User: The target is a copper-binding protein from Sphingomonadales.

Target sequence: MRYLFAPFALVLLAGCASTHSIEPQLATSSTDFGRAERIEISLSNFAFAPSDIQLSAGKAYELVLTDTASGGHDFTAPEFFAAAKIKASDASKVASGQVELSGGQSVTIDLVPTAGNYKLTCTHLGHVALGMSGTIKVS

Starting minibinder sequence: NSPEEKAAAAFLLGPQVRDKAAALGLNGREQREFDRLLRRFEIAVNRYYIQVLRGNERGIRETLEEIKREHVPLDDFHEEAERERARQ

Structure prediction before any mutation:
């Protein structure tokens, strides 16, 4: 019994609220997203795959997010999106600091990430508690 | 997270799911359906906790998957109830 009364506030608090709007920084027209490295991330019940994402600072990426479940999920990383340079046509997709997906939906974000360590969560009720969180490391 | 940490988080989730459902203003039929789904989820959490107490690693993995399976109908219930209210 005594072992179960140690609530792990870090588990519940690791999912910072993603309701913060961000001001996306725009990539310049000279960024060649036609040669961007494609990174595919799946959202499922209840995980990101991969959950530990490694990117190179200053490199152009095509980030492809796919909800493989029948229900909704989100890709919430406001600090990651705020620090990155976002392709102008994709900026509105991340302005809320998150990308919401319906089941079966794919969304593509072209970006150039900035060095840092960023938290990744799904903000749907209970999903972090069931393991739906990860990290983005840009080095 | 350890199995004990997951059990604690799952126990705390039940009241949060109940509060979210209450905010929708469920009718009697919806309330009965929700109660049935929540009971299934809570039973799965209790079974997981029992395996954690027993130190049964296979049982822990199997009952964690059961918790995940029982959470999906609660998610579906909320999404459907929200869609119905948005049409009105």
């Amino acid at each position: 019994m005594r072992y179960l009364f140690a609530p792990f506030a870090l588990v519940l608090l690791a999912g910072c609220a993603s309701t913060h709007s961000i001001e996306p920084q725009l990539a310049t027209s000279s960024t060649d997203f036609g040669r961007a490295e494609r990174i595919e991330i799946s959202l499922s019940n209840f995980a990101f795959a991969p959950s530990d994402i490694q990117l190179s600072a200053g490199k152009a990426y095509e980030l492809v997010l796919t909800d493989t479940a029948s229900g909704g999920h989100d890709f919430t990383a406001p600090e990651f999106f705020a620090a990155a340079k976002i392709k102008a046509s994709d900026a509105s997709k991340v302005a809320s600091g998150q990308v919401e997906l319906s089941g079966g939906q794919s969304v593509t974000i072209d970006l150039v990430p900035t060095a840092g360590n960023y938290k990744l969560t799904c903000t749907h009720l209970g999903h972090v508690a069931l393991g739906m969180s990860g990290t983005i490391k840009v080095s | 997270n350890s199995p004990e940490e997951k059990a604690a988080a799952a126990f705390l989730l039940g009241p949060q799911v109940r509060d979210k459902a209450a905010a929708l203003g469920l009718n009697g039929r919806e309330q009965r359906e929700f109660d049935r789904l929540l009971r299934r989820f809570e039973i799965a959490v209790n079974r997981y906790y029992i395996q954690v107490l027993r130190g049964n690693e296979r049982g822990i993995r199997e009952t964690l998957e059961e918790i995940k399976r029982e959470h999906v109908p609660l998610d579906d219930f909320h999404e459907e109830a929200e869609r119905e209210r948005a049409r009105q």

Reply: All structures and binding effects discussed here are computed predictions, not measurements.

User: The first candidate is Y49L, in the binder's second helix, where Y49 has no steady contact with the target. What does it do to binding?

Reply: Nothing notable; predicted binding holds steady. L49 makes no lasting contact either, so trading an aromatic ring for a smaller hydrophobic side chain probably leaves the interface alone. The starting design remains the baseline, the best design so far, on which each mutation is made and judged.

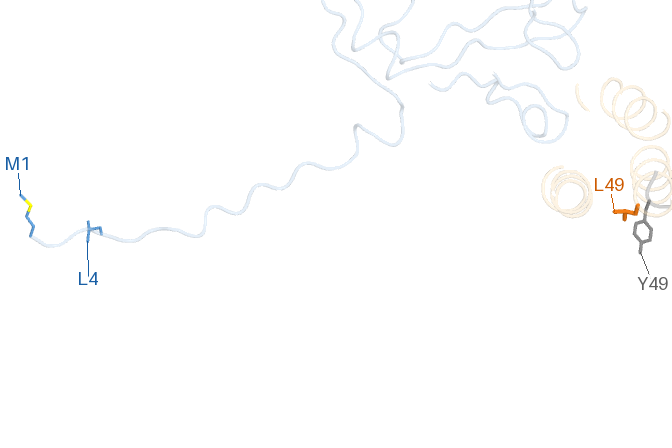
Y49L is shown with target M1 and L4, the old side chain in gray, the new one in orange and target residues in blue. Only one of the repeated predictions is pictured each time, with dashes for its possible hydrogen bonds; the text goes by what most predictions agree on, which may be fewer bonds.

User: The binder's N1 sits in a loop at the start of the chain, with no stable target contact. Does N1Y leave binding unchanged?

Reply: No, predicted binding drops sharply, and the candidate cannot be placed on the target with confidence. N1 has no contact to lose, so the contacts don't explain this result.

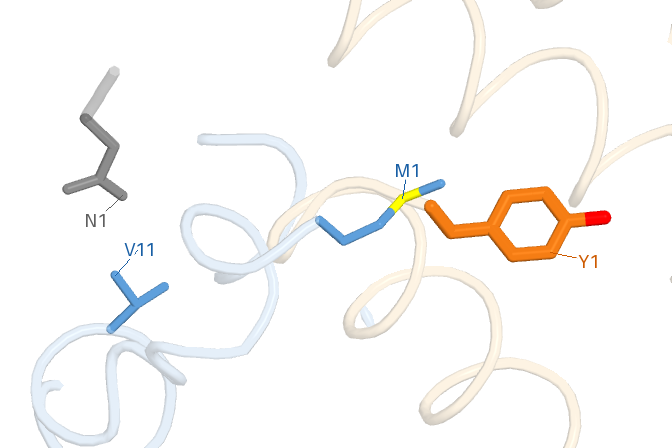
N1Y is laid onto the baseline's pose, with target M1 and V11.

User: In the binder's third helix, E79 hydrogen-bonds to the backbone of target G72. After E79F, does the binder attach better than before?

Reply: No, it is predicted to attach far less well, and no reliable pose emerges. Phenylalanine's side chain cannot make that hydrogen bond, and its bulky ring may fit poorly against this target loop.

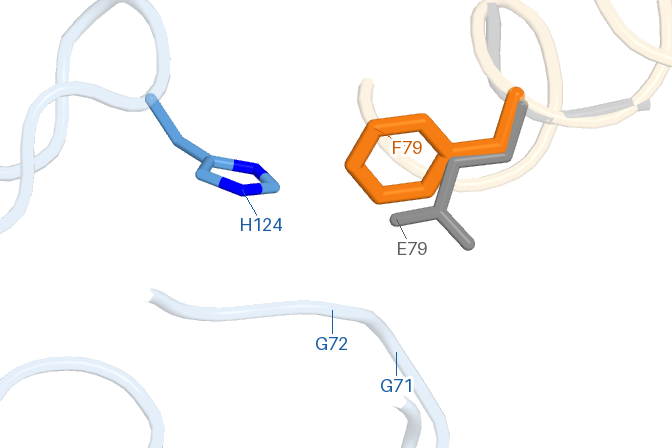
E79F is overlaid on the baseline's pose, with target G71, G72 and H124.

User: H71, also in the third helix, rests against target F46 and L130. Tell me plainly whether H71V helps or harms binding.

Reply: It harms predicted binding badly, leaving the binder's placement uncertain. Valine is short and branches close to the backbone, so it probably cannot cover these two hydrophobic residues the way a ring does.

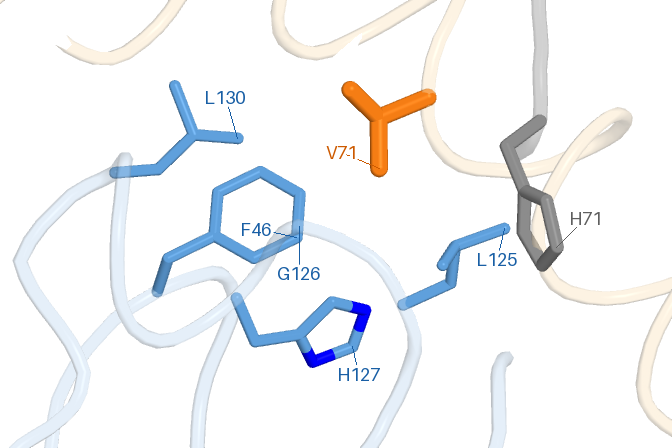
H71V is shown with target F46, L125, G126, H127 and L130.

User: Back to the binder's N1, which has no steady partner on the target. N1I: keep or toss, binding-wise?

Reply: Either, since predicted binding is about the same, and the baseline retains N1. The pose shifts, but I1 gains no lasting contact. Why isoleucine is tolerated here when tyrosine is not remains unclear.

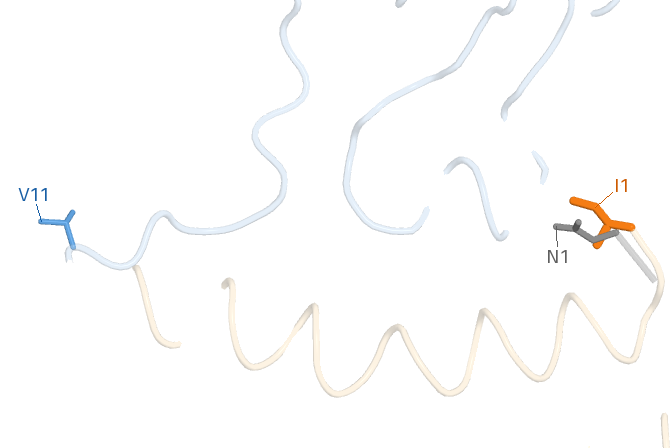
N1I is shown with target V11.

User: V72, in the binder's third helix, lies against target N45 and F46. Claim: the V72Y candidate and the baseline bind about equally. True or false?

Reply: False; the candidate is predicted to bind far worse and has no dependable pose. The space beside this target loop likely suits a compact side chain and cannot hold a tyrosine ring.

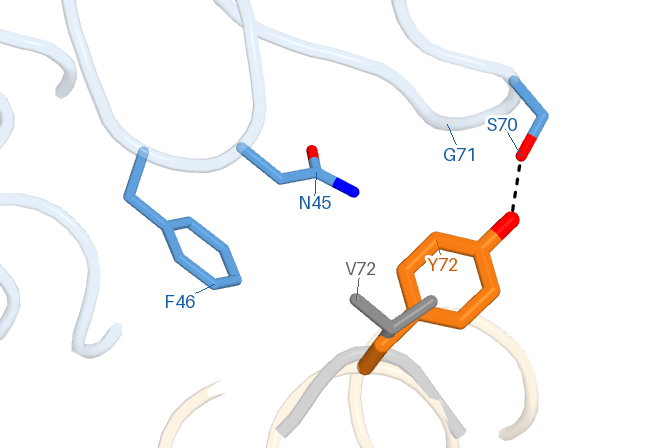
V72Y is shown with target N45, F46, S70 and G71.

User: What does E79Q do to binding, given the hydrogen bond from the binder's E79 to the backbone of target G72?

Reply: It greatly weakens predicted binding. Yet Q79 keeps that bond, touches target G72 and H124, and adds a hydrogen bond to H124. Elsewhere, the binder's Q16 loses its contact with target L125. That loss may matter, as may the negative charge, which both E79Q and E79F remove. New local contacts need not mean a better interface.

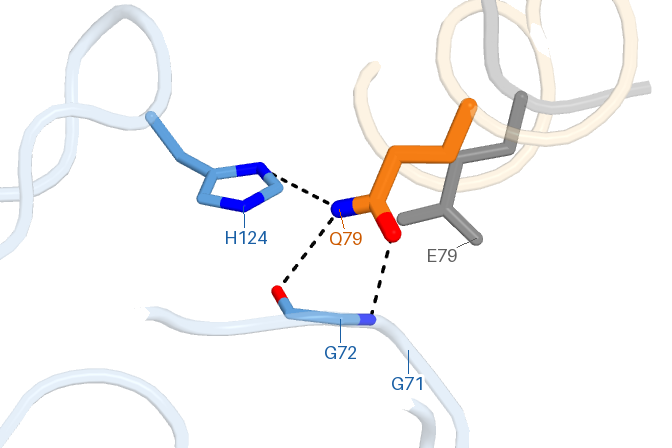
E79Q is shown with target G71, G72 and H124.

User: D76 is in the binder's third helix and makes no consistent target contact. Does D76L leave binding unchanged?

Reply: No, predicted binding goes up, and D76L is carried into the baseline. L76 only grazes target S70 and G71, so added packing is probably just part of the reason. Leucine favors a helix more than aspartate does, and it removes a charge from the edge of the interface; either could contribute.

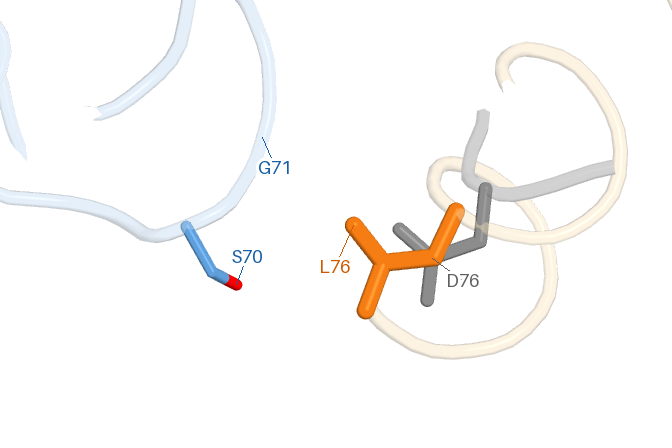
D76L is shown with target S70 and G71.

User: L76R replaces that leucine and its light touch on target S70 and G71. Does the binder attach better afterward?

Reply: No, it is expected to attach much less well, so L76 stays. R76 brushes only target S70. Leucine outranks both an acidic and a basic residue here, which suggests that this spot prefers an uncharged, hydrophobic side chain.

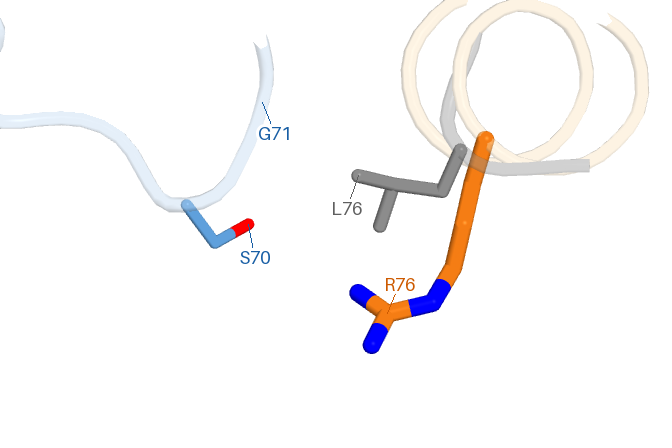
L76R is shown with target S70 and G71.

User: In the baseline, K68 of the third helix leans on target F46 and L130. Plainly, does K68F help or harm?

Reply: It harms predicted binding severely, and no trustworthy pose is found. Hydrophobic partners might seem to invite phenylalanine, but lysine's slender, flexible chain can lie along them while its charge stays in water. A rigid ring may be unable to fit the same space.

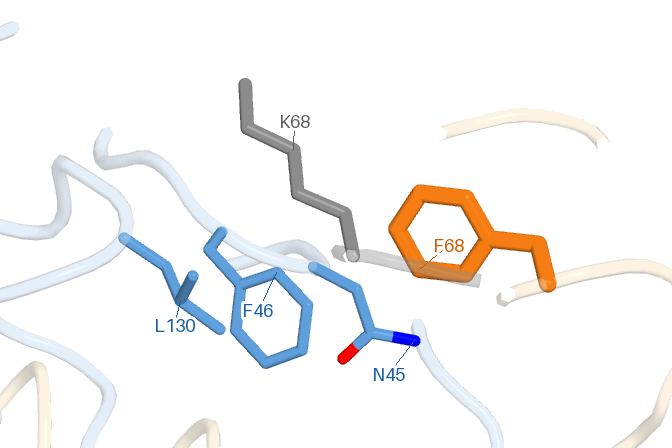
K68F is laid onto the baseline's pose, with target N45, F46 and L130.

User: In the binder's first helix, K20 touches target L125. K20W: keep or toss?

Reply: Toss; predicted binding is far worse, with no convincing placement on the target. Lysine probably meets L125 through its hydrocarbon stretch. Tryptophan may be too broad for that role, and the lost charge could also count.

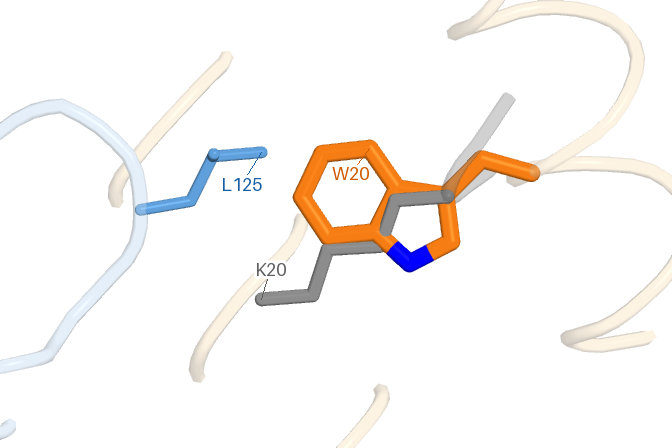
K20W is overlaid on the baseline's pose, with target L125.

User: Q16, a turn earlier in that helix, also sits against target L125. Claim: the Q16W candidate binds about as well as the baseline. True or false?

Reply: False; its computed binding is much weaker. W16 still reaches L125, but the binder shifts on the target. Making room for the large ring plausibly pushes the rest of the interface into a poorer fit.

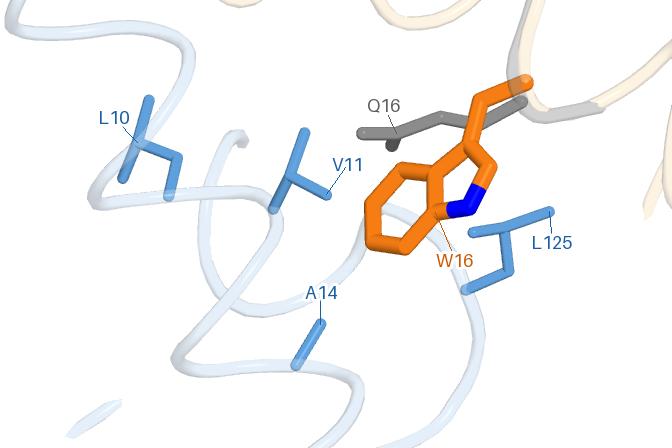
Q16W is shown with target L10, V11, A14 and L125, the old binder laid onto the new pose.

User: D75, in the binder's third helix, hydrogen-bonds to H127 in a target helix. What does D75E do to binding?

Reply: It weakens predicted binding by a wide margin. E75 keeps the hydrogen bond and also presses against H127, so the contacts alone don't account for the drop. The charge is the same, which points to length: the extra methylene group may force a strained geometry.

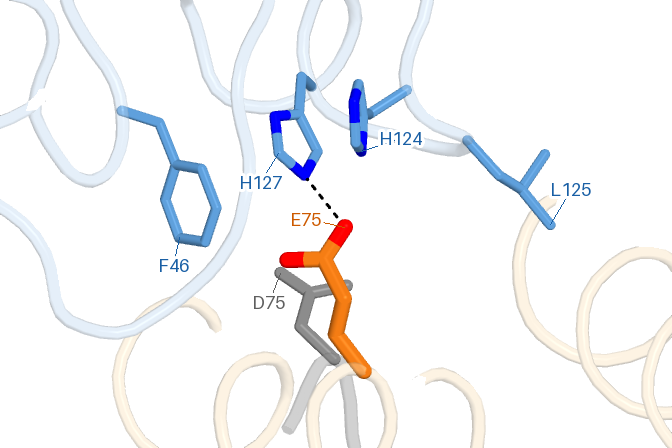
D75E is shown with target F46, H124, L125 and H127.

User: E66 lies in the same binder helix without a steady target contact. Does E66M leave binding unchanged?

Reply: No, predicted binding goes down. M66 does not engage the target either, so the contacts offer no explanation. An indirect effect of losing the charge is possible.

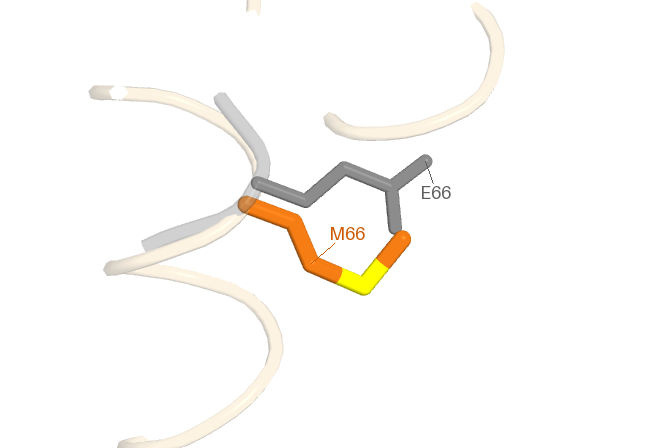
E66M is shown with no target residue close enough to be drawn.

User: A8, in the binder's first helix, has no lasting contact with the target. Does the binder attach better after A8R?

Reply: No, it is predicted to attach about as before, and the baseline keeps A8. R8 finds no steady partner, so its long, charged side chain probably stays in solvent.

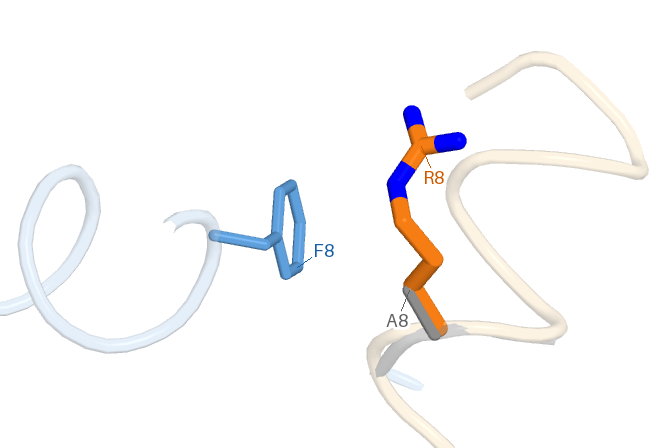
A8R is shown with target F8, the old binder laid onto the new pose.

User: L64, in the binder's third helix, makes no stable target contact. Tell me plainly whether L64W helps or harms.

Reply: It helps predicted binding, and L64W joins D76L in the baseline. W64 now rests on target L130, although the binder's L13 gives up its contact with target L125. Tryptophan likely spans a gap that leucine cannot, extending the hydrophobic contact that the binder's K68 and H71 already make with L130.

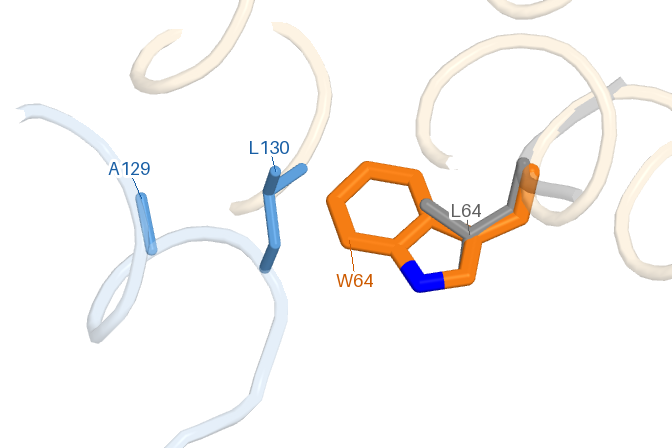
L64W is shown with target A129 and L130.

User: In this baseline, H71 lies against target F46 and L130 and hydrogen-bonds to the backbone of target L125. H71F: keep or toss?

Reply: Either; modelled binding is essentially unaffected, so H71 stays. F71 preserves the contacts with F46 and L130 but lacks the hydrogen bond. Together with the large loss for H71V on an earlier baseline, this suggests that a flat ring matters most here. The bond may be dispensable, or phenylalanine's greater hydrophobicity may make up for it.

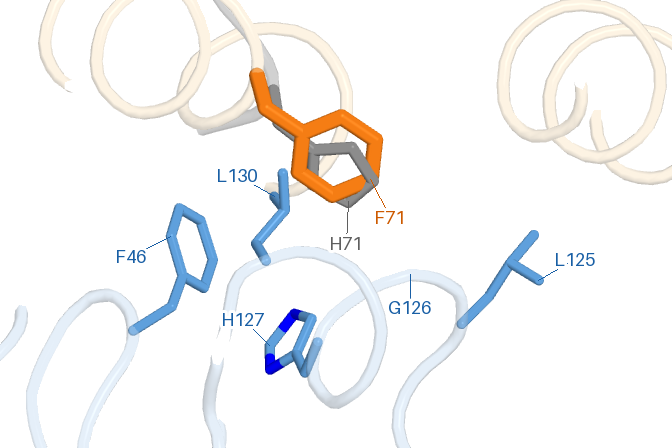
H71F is shown with target F46, L125, G126, H127 and L130.

User: Which candidate ranks best overall?

Reply: L64W+D76L, which is predicted to bind far better than the starting design and has a confidently modelled interface.

Its sequence: NSPEEKAAAAFLLGPQVRDKAAALGLNGREQREFDRLLRRFEIAVNRYYIQVLRGNERGIRETWEEIKREHVPLDLFHEEAERERARQ

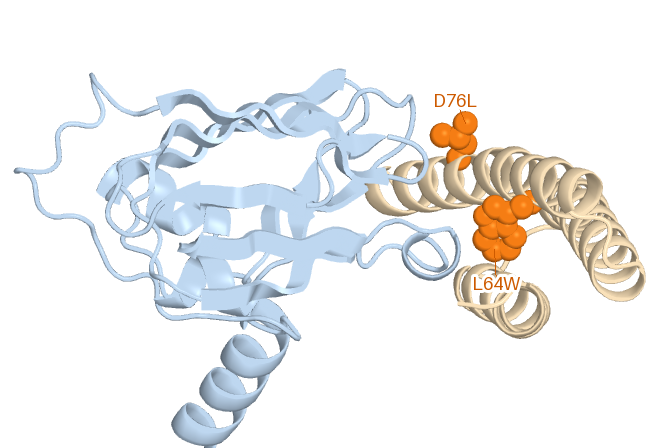
The whole final complex is shown with the target in pale blue, the binder in pale orange and the side chains changed by L64W+D76L as orange spheres.

User: What does this target want from a binder?

Reply: The predictions favor a binder that covers the target's hydrophobic F46, L125 and L130, with well-matched hydrogen bonds alongside. The binder's third helix carries most of the interface. It does best with a large aromatic, W64, reaching target L130; a flexible K68 and a ring at 71, histidine or phenylalanine, against target F46 and L130; and a compact V72 against target N45 and F46.

Further along that helix, the predictions favor the short acid D75 for target H127, an uncharged leucine at 76, and the longer acid E79, which touches target G71 and bonds to the backbone of G72. From the first helix, slender Q16 and K20 lie on target L125, while L13 meets target G126.

They disfavor bulky aromatics at binder positions 16, 20, 68, 72 and 79, valine at 71, and a charge at 76. Even the conservative D75E and E79Q carry large predicted costs. Positions without steady contacts are not automatically safe, as N1Y and E66M show. Still, both predicted gains come from putting hydrophobic side chains at such positions along the edge of the interface, while leaving the residues already in contact unmutated.